# Mutating a Nanobody Against a DNA Repair Methyltransferase

The target was methylated-DNA--protein-cysteine methyltransferase from Actinomycetes: MHGDDGDGPPSTVDPSRPRDVSPTRPGRRHAAVPTRLGDLVVVADGEAIAGLYFPHHWTDPDPARWGEVVDPADPVIARAAAEVTAYLEGELTAFTVPVTLDGTAFQQRVWAILLDIPYAETTTYGTIARTFGNPGLAQEVGQAVGANPVSMIVPCHRVVGSDGRLTGYAGGLERKAYLLALEEFVAGCSLVDPR

The starting binder was a 121-residue nanobody: EVQLVESGGGLVQPGGSLRLSCAASGFTFSRSIMGWFRQAPGQEREFVAAIIARSGNTDYSDSAEGRFTISRDNAKNTVYLQMNSLKPEDTGVYFCARQDIFSTELGPDVWGQGTQVTVSS

Here is the predicted structure of the unmutated complex.
């Protein structure tokens, strides 16, 4: 009972073999999204964003892990692109598109802390390290911050040195300075409310 | 009529110090990223330091780190570069630059005329 066309019973669910075939969901795929910060690579996996990379991303992400190229009109990618565009225009201060972040347990915990940094606020690598009970972890925290796979949506640009230096950013420090300056300007405009 | 006017360049011996100033006018200083770049003869302009005018957060090139300090005075719309422990390889024309956060391109969109720094024994 194999390979017959025309009458194709559904999956061959024999009584001795259950099918626990999970519902189909979109696999990993990617598209280029033009922005004022360059053409971004946006990677979706299922209903979430798994990657967001700048041109010449210093972590050198492996394109073999992005899945197939798709039209940017893909529903998940298009939603992320719209939110990134609004963010860069100063019109969005909180992302709503879901993310899926692959990493070590330590990385996952650092990235969860990043997601809690409010718009237009910053923290330091040392402050994050203290949440682990060990201020000596600042270098390891910096490595995890730099390994963030979803730029902007996971706001690693909001982590600075204790002396006010930007230090590092996988999209380049020009982009980091831009994102911080944009957020501070937008927040300053909101604080000048009408009277 | 955005203008950036550098001053403070000159001739100095190795190990000496100079302080560059950049007077800015014609734009909202606090929404800018201000920077210093330099260019030696026959070479491309290279990044030295940058400051986010509102927050004061800074970035330095590897060659500037530890020797140079960028600062600003928002009341005077002025950016400074304090250069210490100067070396002959620091010789070049130093340019003040501005990046506006609403520019269509990443990177500086306005440049000053430059000021010459010469480090010579």
């Amino acid at each position: 009972m194999h390979g017959d066309d025309g009458d194709g019973p559904p999956s061959t669910v024999d009584p001795s073999r259950p099918r626990d075939v999970s519902p189909t969901r979109p696999g990993r795929r990617h598209a280029a999204v033009p922005t004022r910060l360059g053409d971004l690579v946006v990677v979706a996996d299922g209903e979430a964003i798994a990657g967001l990379y700048f041109p010449h991303h210093w972590t050198d992400p492996d394109p073999a892990r992005w899945g197939e190229v798709v039209d940017p009109a893909d529903p998940v990618i298009a939603r992320a692109a719209a939110e990134v565009t609004a963010y860069l225009e100063g019109e969005l201060t909180a992302f709503t598109v879901p993310v899926t972040l692959d990493g070590t347990a330590f990385q996952q915990r650092v990235w969860a802390i990043l997601l809690d940094i409010p718009y237009a606020e910053t923290t330091t690598y040392g402050t994050i390290a203290r949440t682990f009970g060990n201020p000596g972890l600042a270098q390891e925290v910096g490595q995890a911050v730099g390994a963030n796979p979803v730029s902007m949506i996971v706001p690693c640009h909001r982590v600075v040195g204790s002396d006010g230096r930007l230090t590092g950013y996988a999209g380049g420090l020009e982009r980091k300075a831009y994102l911080l300056a944009l957020e501070e300007f937008v927040a300053g405009c909101s604080l000048v409310d009408p009277r | 009529e955005v203008q950036l006017v550098e001053s403070g360049g000159g001739l100095v011996q190795p190990g000496g110090s100079l302080r560059l100033s950049c007077a800015a006018s014609g734009f909202t200083f606090s929404r800018s990223i201000m920077g210093w770049f330099r260019q030696a003869p026959g070479q491309e302009r290279e990044f030295v330091a940058a400051i986010i005018a509102r927050s004061g957060n800074t970035d330095y090139s590897d060659s500037a780190e530890g020797r140079f300090t960028i600062s600003r005075d928002n009341a005077k719309n002025t950016v400074y570069l304090q250069m210490n422990s100067l070396k002959p390889e620091d010789t070049g024309v130093y340019f003040c630059a501005r990046q506006d956060i609403f520019s269509t391109e990443l990177g500086p969109d306005v440049w000053g005329q430059g000021t010459q720094v010469t480090v010579s024994s």

The site centred on a target helix running through L173 to F185 and a neighbouring loop containing G164, R165 and L166. The nanobody's CDR2 paired with that loop and reached across to the helix, which CDR1 and CDR3 also contacted. Numbering is sequential along each chain and follows no antibody scheme, and all mutations were in the binder.

Every structure and binding verdict here came from computation rather than measurement.

## Step 1: T58→E

Under T58→E, interaction with the target was predicted to be strongly disfavoured. In CDR2, T58 had formed backbone-to-backbone hydrogen bonds with target G164 and L166, whereas the mutant could not be placed reliably. Glutamate has the same backbone groups, so its charge or weaker preference for an extended strand may have unsettled the pairing. The starting design remained the running best.

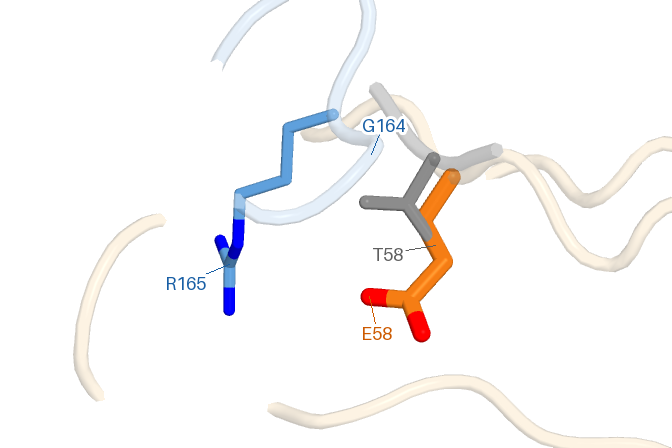
T58→E near target G164 and R165, with the old side chain gray, the new one orange and target residues blue. Each close-up shows one of several predicted models, with close polar atoms joined by dashes; the text follows the consensus of the predictions, so the two can differ.

## Step 2: I33→M

Given I33→M, the model expected greatly diminished binding. I33 in CDR1 had rested on target A177 and A181, and no dependable complex emerged with methionine. A compact, branched side chain may suit that alanine patch better than a long, flexible one. The mutation was dropped.

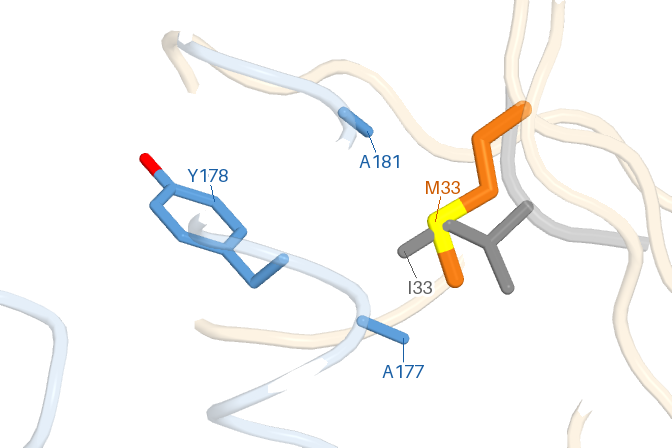
I33→M beside target A177, Y178 and A181.

## Step 3: F102→L

For F102→L, the computed call was worse. F102 in CDR3 had lain against target F185, but the mutant's placement was uncertain. Leucine is also hydrophobic, which suggests that the ring's size or flat face mattered. F102 stayed.

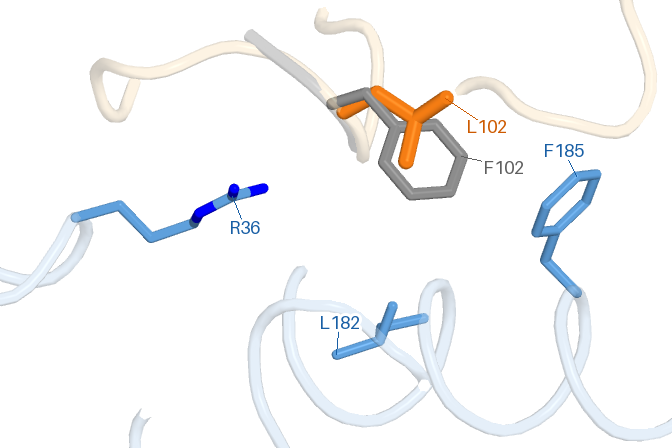
F102→L with target R36, L182 and F185.

## Step 4: R54→S + T58→S

With R54→S + T58→S, the binder was expected to bind far less tightly. R54 had leaned on target E184 while T58 paired with the target loop. The double mutant gave no trustworthy arrangement, and this step could not divide the blame. Neither mutation was kept.

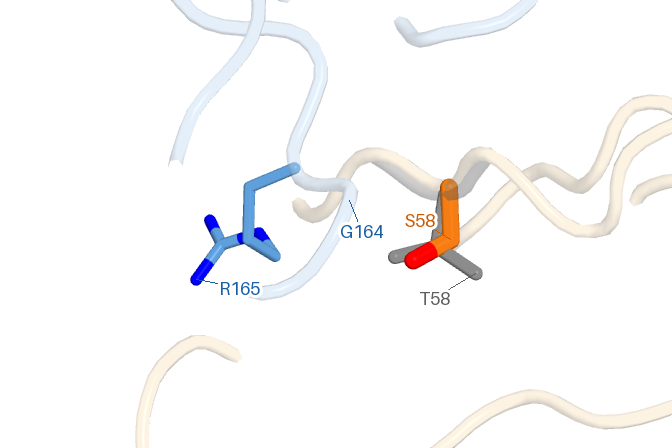
T58→S near target G164 and R165.

## Step 5: R54→S

The model estimated that R54→S alone sharply diminished binding, again without a reliable complex. This mutation was therefore enough to explain the previous loss, leaving the effect of T58→S unknown. Serine probably lacked the reach and positive charge that suited the acidic target E184. R54 was retained.

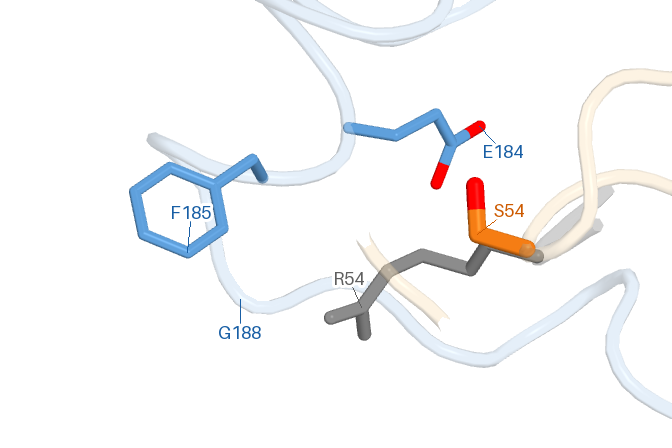
R54→S with target E184, F185 and G188.

## Step 6: S103→N + T104→P

Predicted binding suffered with S103→N + T104→P. Both original CDR3 residues had only grazed target R36. P104 still did, N103 made no lasting contact, and binder I101 gained packing against target Y178. These contacts did not explain the decline, and the pair was discarded.

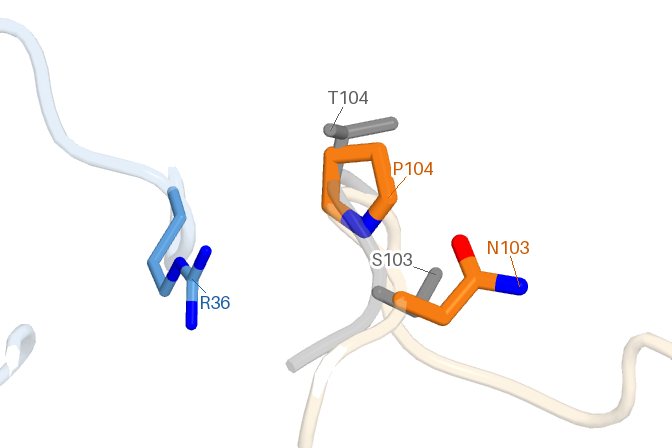
S103→N + T104→P near target R36.

## Step 7: N57→Y + D59→M

Under N57→Y + D59→M, the modelled interaction was favoured. N57 had hydrogen-bonded to the backbone of target G164 and touched L166. Y57 instead hydrogen-bonded to target T122 and spread across T122, V160, G164 and L166. M59 kept the aspartate's contacts with target L166 and L173 and added A177, while binder I101 gained packing on target Y178.

Both mutations plausibly helped by covering nonpolar surface with larger, less polar side chains. The pair became the running best.

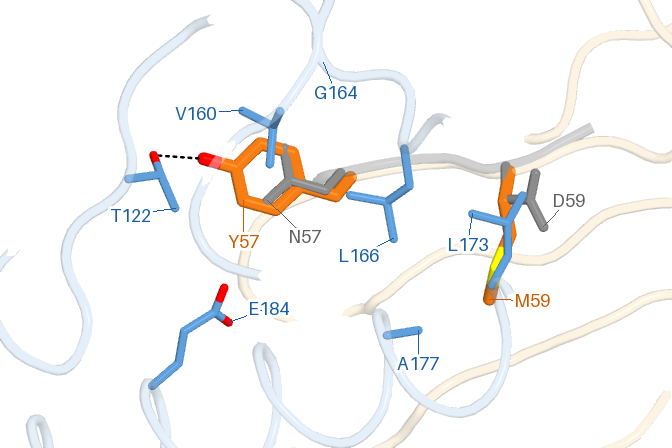
N57→Y + D59→M among target T122, V160, G164, L166, L173 and A177.

## Step 8: Y57→S

Given Y57→S, the model expected diminished binding. Serine lost the tyrosine's contacts with target T122 and V160 and merely brushed G164 and L166. A new contact between binder I33 and target Y178 did not compensate. Because M59 was unchanged, this pointed to a contribution from the tyrosine itself, probably through its ring and hydroxyl. Y57 stayed.

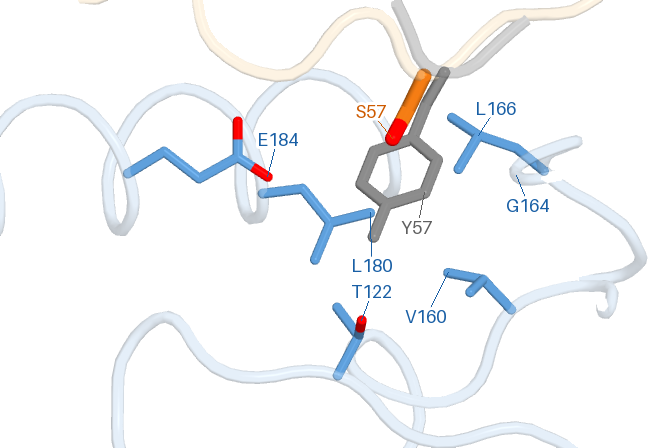
Y57→S with target T122, V160, G164 and L166.

## Step 9: M59→D + T104→F

The prediction for M59→D + T104→F came out worse. Of methionine's contacts with target L166, L173 and A177, aspartate kept only L173, and binder I101 lost its packing on target Y178. F104, like threonine, only skimmed target R36. Returning a charge to a hydrophobic patch was the likelier cause, though it was not tested alone. Both mutations were dropped.

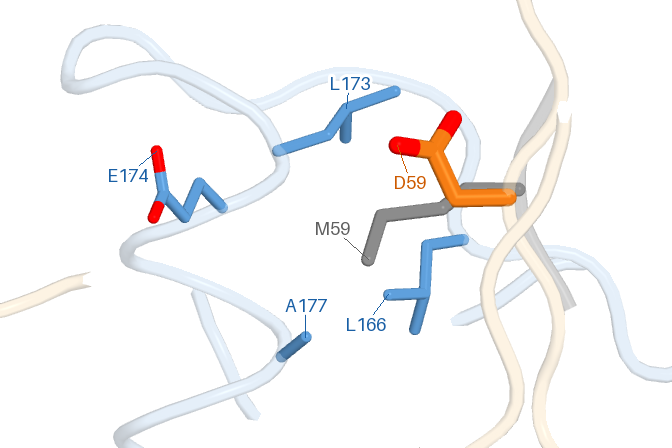
M59→D beside target L166, L173, E174 and A177.

## Step 10: R31→F + I33→S

With R31→F + I33→S, the binder was expected to hold less tightly. F31 lay against target F185 as arginine had, but S33 lost target A177 and scarcely reached A181. The backbones of binder R54 and S55 gained hydrogen bonds to target E184. Uncovering the alanine patch may have outweighed those gains, although F31 could have contributed. The running best was unchanged.

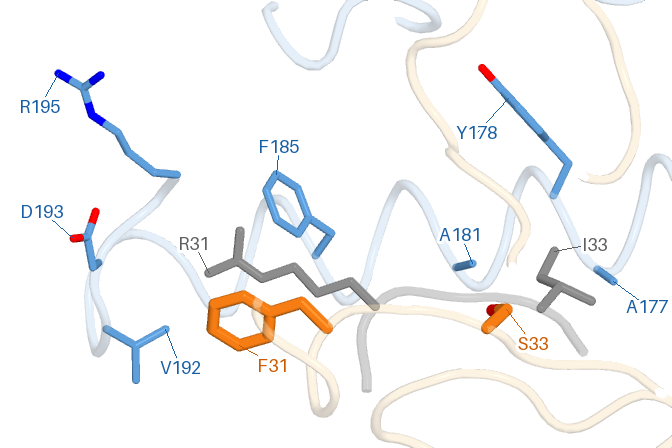
R31→F + I33→S with target A177, Y178, A181 and F185.

## Step 11: Y57→T + S103→D

The model estimated that Y57→T + S103→D greatly weakened binding. Of the tyrosine's partners, T57 retained only target L166, and neighbouring binder T58 lost its backbone bond to target G164. D103 gave up serine's faint contact with target R36. The result fitted the idea that position 57 needed a large side chain, though D103 may have added to the loss. Neither was carried forward.

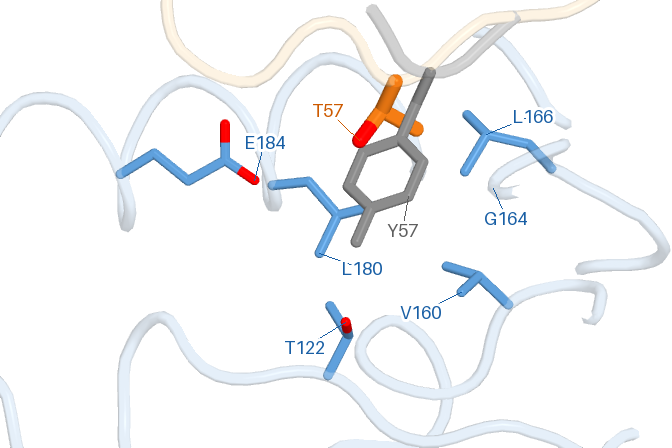
Y57→T near target T122, V160, G164 and L166.

## Step 12: I33→L + G56→D

Computed binding suffered under I33→L + G56→D. L33 kept target A177 and A181 and added Y178, while D56, like glycine, hardly met target G164. Elsewhere, binder S55 gained a backbone hydrogen bond to target E184 and binder I101 reached target L182, but binder G107 lost its backbone bond to target E174. That loss, or the removal of a flexible glycine, may have offset the extra packing. The pair was set aside.

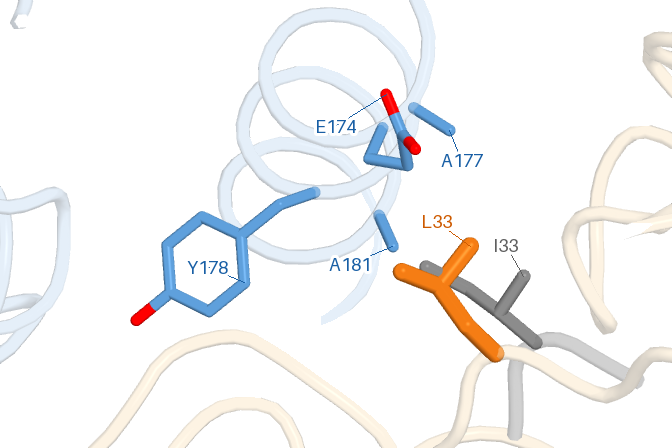
I33→L beside target E174, A177, Y178 and A181.

## Step 13: T104→R

Under T104→R, interaction was predicted to be favoured. Arginine only grazed target R36, as threonine had, while binder I33 gained packing against target Y178. The new residue's own contacts did not explain the improvement, which may have been indirect. R104 joined Y57 and M59 in the running best.

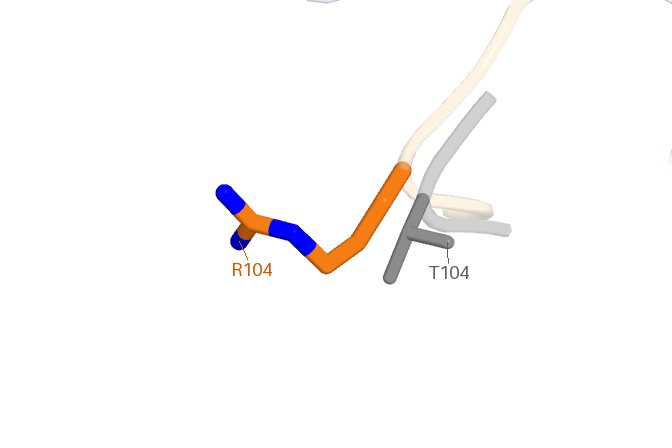
T104→R, with no target residue close enough to be drawn.

## Step 14: I101→W + E105→Q

Given I101→W + E105→Q, the model expected much poorer binding. W101 kept its contacts with target Y178 and F185, but exchanged A181 for L182 and lost a backbone hydrogen bond to target R36. Q105 lost glutamate's light touch on that arginine. Binder I33 and L106 came away from target Y178 and L37, respectively, although binder R54 and S55 gained backbone bonds to target E184.

The bulky tryptophan may have displaced its neighbours, but the lost charge at position 105 could also have mattered. Both mutations were discarded.

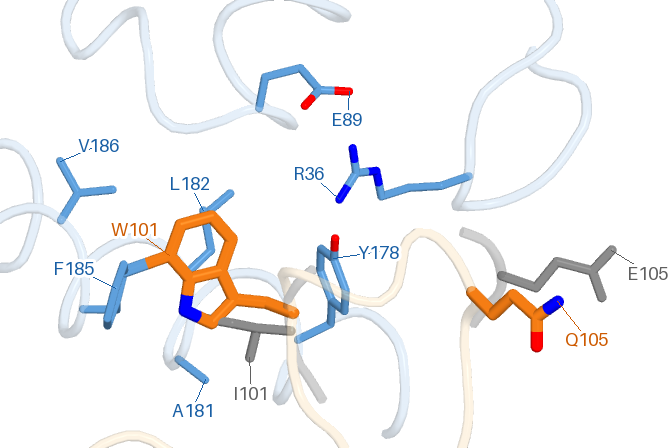
I101→W + E105→Q with target R36, Y178, A181, L182 and F185.

## Step 15: A53→S + L106→F

For A53→S + L106→F, the computed call was better. Position 53 had no persistent target contact before or after, and F106 met the same target residues as leucine: L37, E174, R175 and Y178. Binder M59 traded target L166 for E174, and binder G107 lost its backbone bond to target E174. An aromatic ring may have filled the same space more fully, though an indirect effect of S53 remained possible. Both entered the running best.

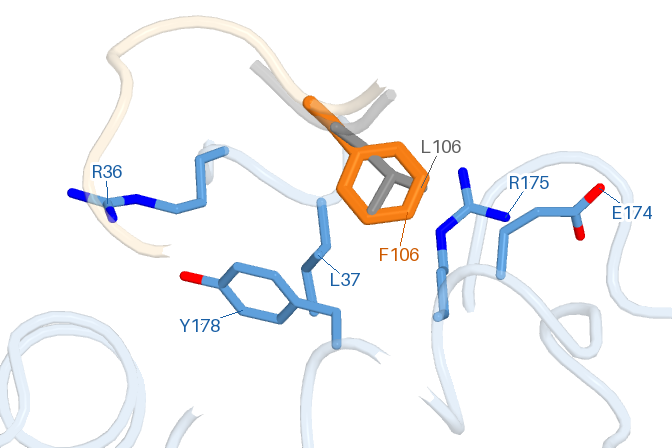
L106→F among target R36, L37, E174, R175 and Y178.

## Step 16: R54→K + I101→L

With R54→K + I101→L, the binder was expected to bind about as tightly. K54 preserved arginine's packing and hydrogen bond with target E184 and added a bond from its own backbone. L101 kept target Y178, A181 and F185 but lost the backbone bond to target R36, which binder S103 now supplied. These conservative mutations seemed tolerated together, but the running best stood.

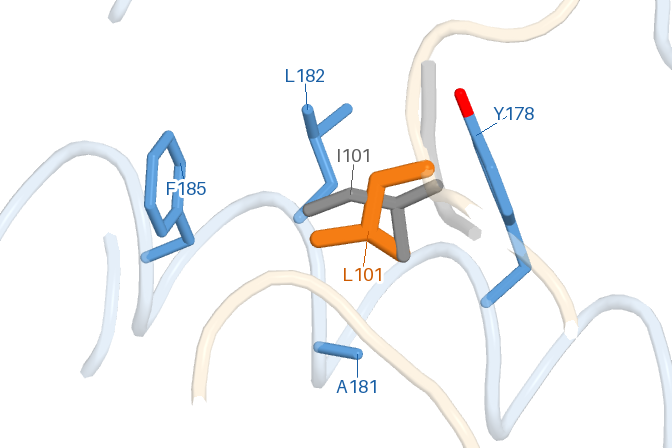
I101→L beside target Y178, A181, L182 and F185.

## The final design

The overall best carried A53→S + N57→Y + D59→M + T104→R + L106→F. It was predicted to bind far better than the start, with a confidently modelled interface.

Its sequence was: EVQLVESGGGLVQPGGSLRLSCAASGFTFSRSIMGWFRQAPGQEREFVAAIISRSGYTMYSDSAEGRFTISRDNAKNTVYLQMNSLKPEDTGVYFCARQDIFSREFGPDVWGQGTQVTVSS

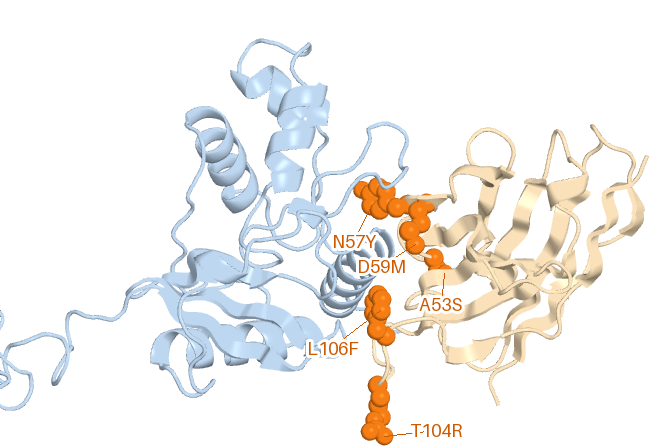
The final complex, with the target pale blue, the binder pale orange and side chains that differ from the start as orange spheres.

## What this target wants from a binder

In CDR2, the predictions favoured tyrosine at 57, covering target T122, V160, G164 and L166, alongside a nonpolar methionine at 59. They favoured keeping threonine at 58 for backbone pairing with the target loop, and a long, positive side chain at 54 beside target E184.

Along the target helix, they favoured hydrophobic residues of fitting shape: isoleucine at binder position 33, a medium-sized aliphatic residue at 101, and phenylalanine at 102 and 106, the last tested only together with S53. Arginine at 104 helped for unclear reasons. Binder I52, S55, Y60 and E65 also contacted the target but were never varied.

The predictions argued against serine at 54 or 57, glutamate at 58, methionine at 33 and leucine at 102. Paired mutations also cast doubt on aspartate at 59, serine or leucine at 33, and tryptophan at 101.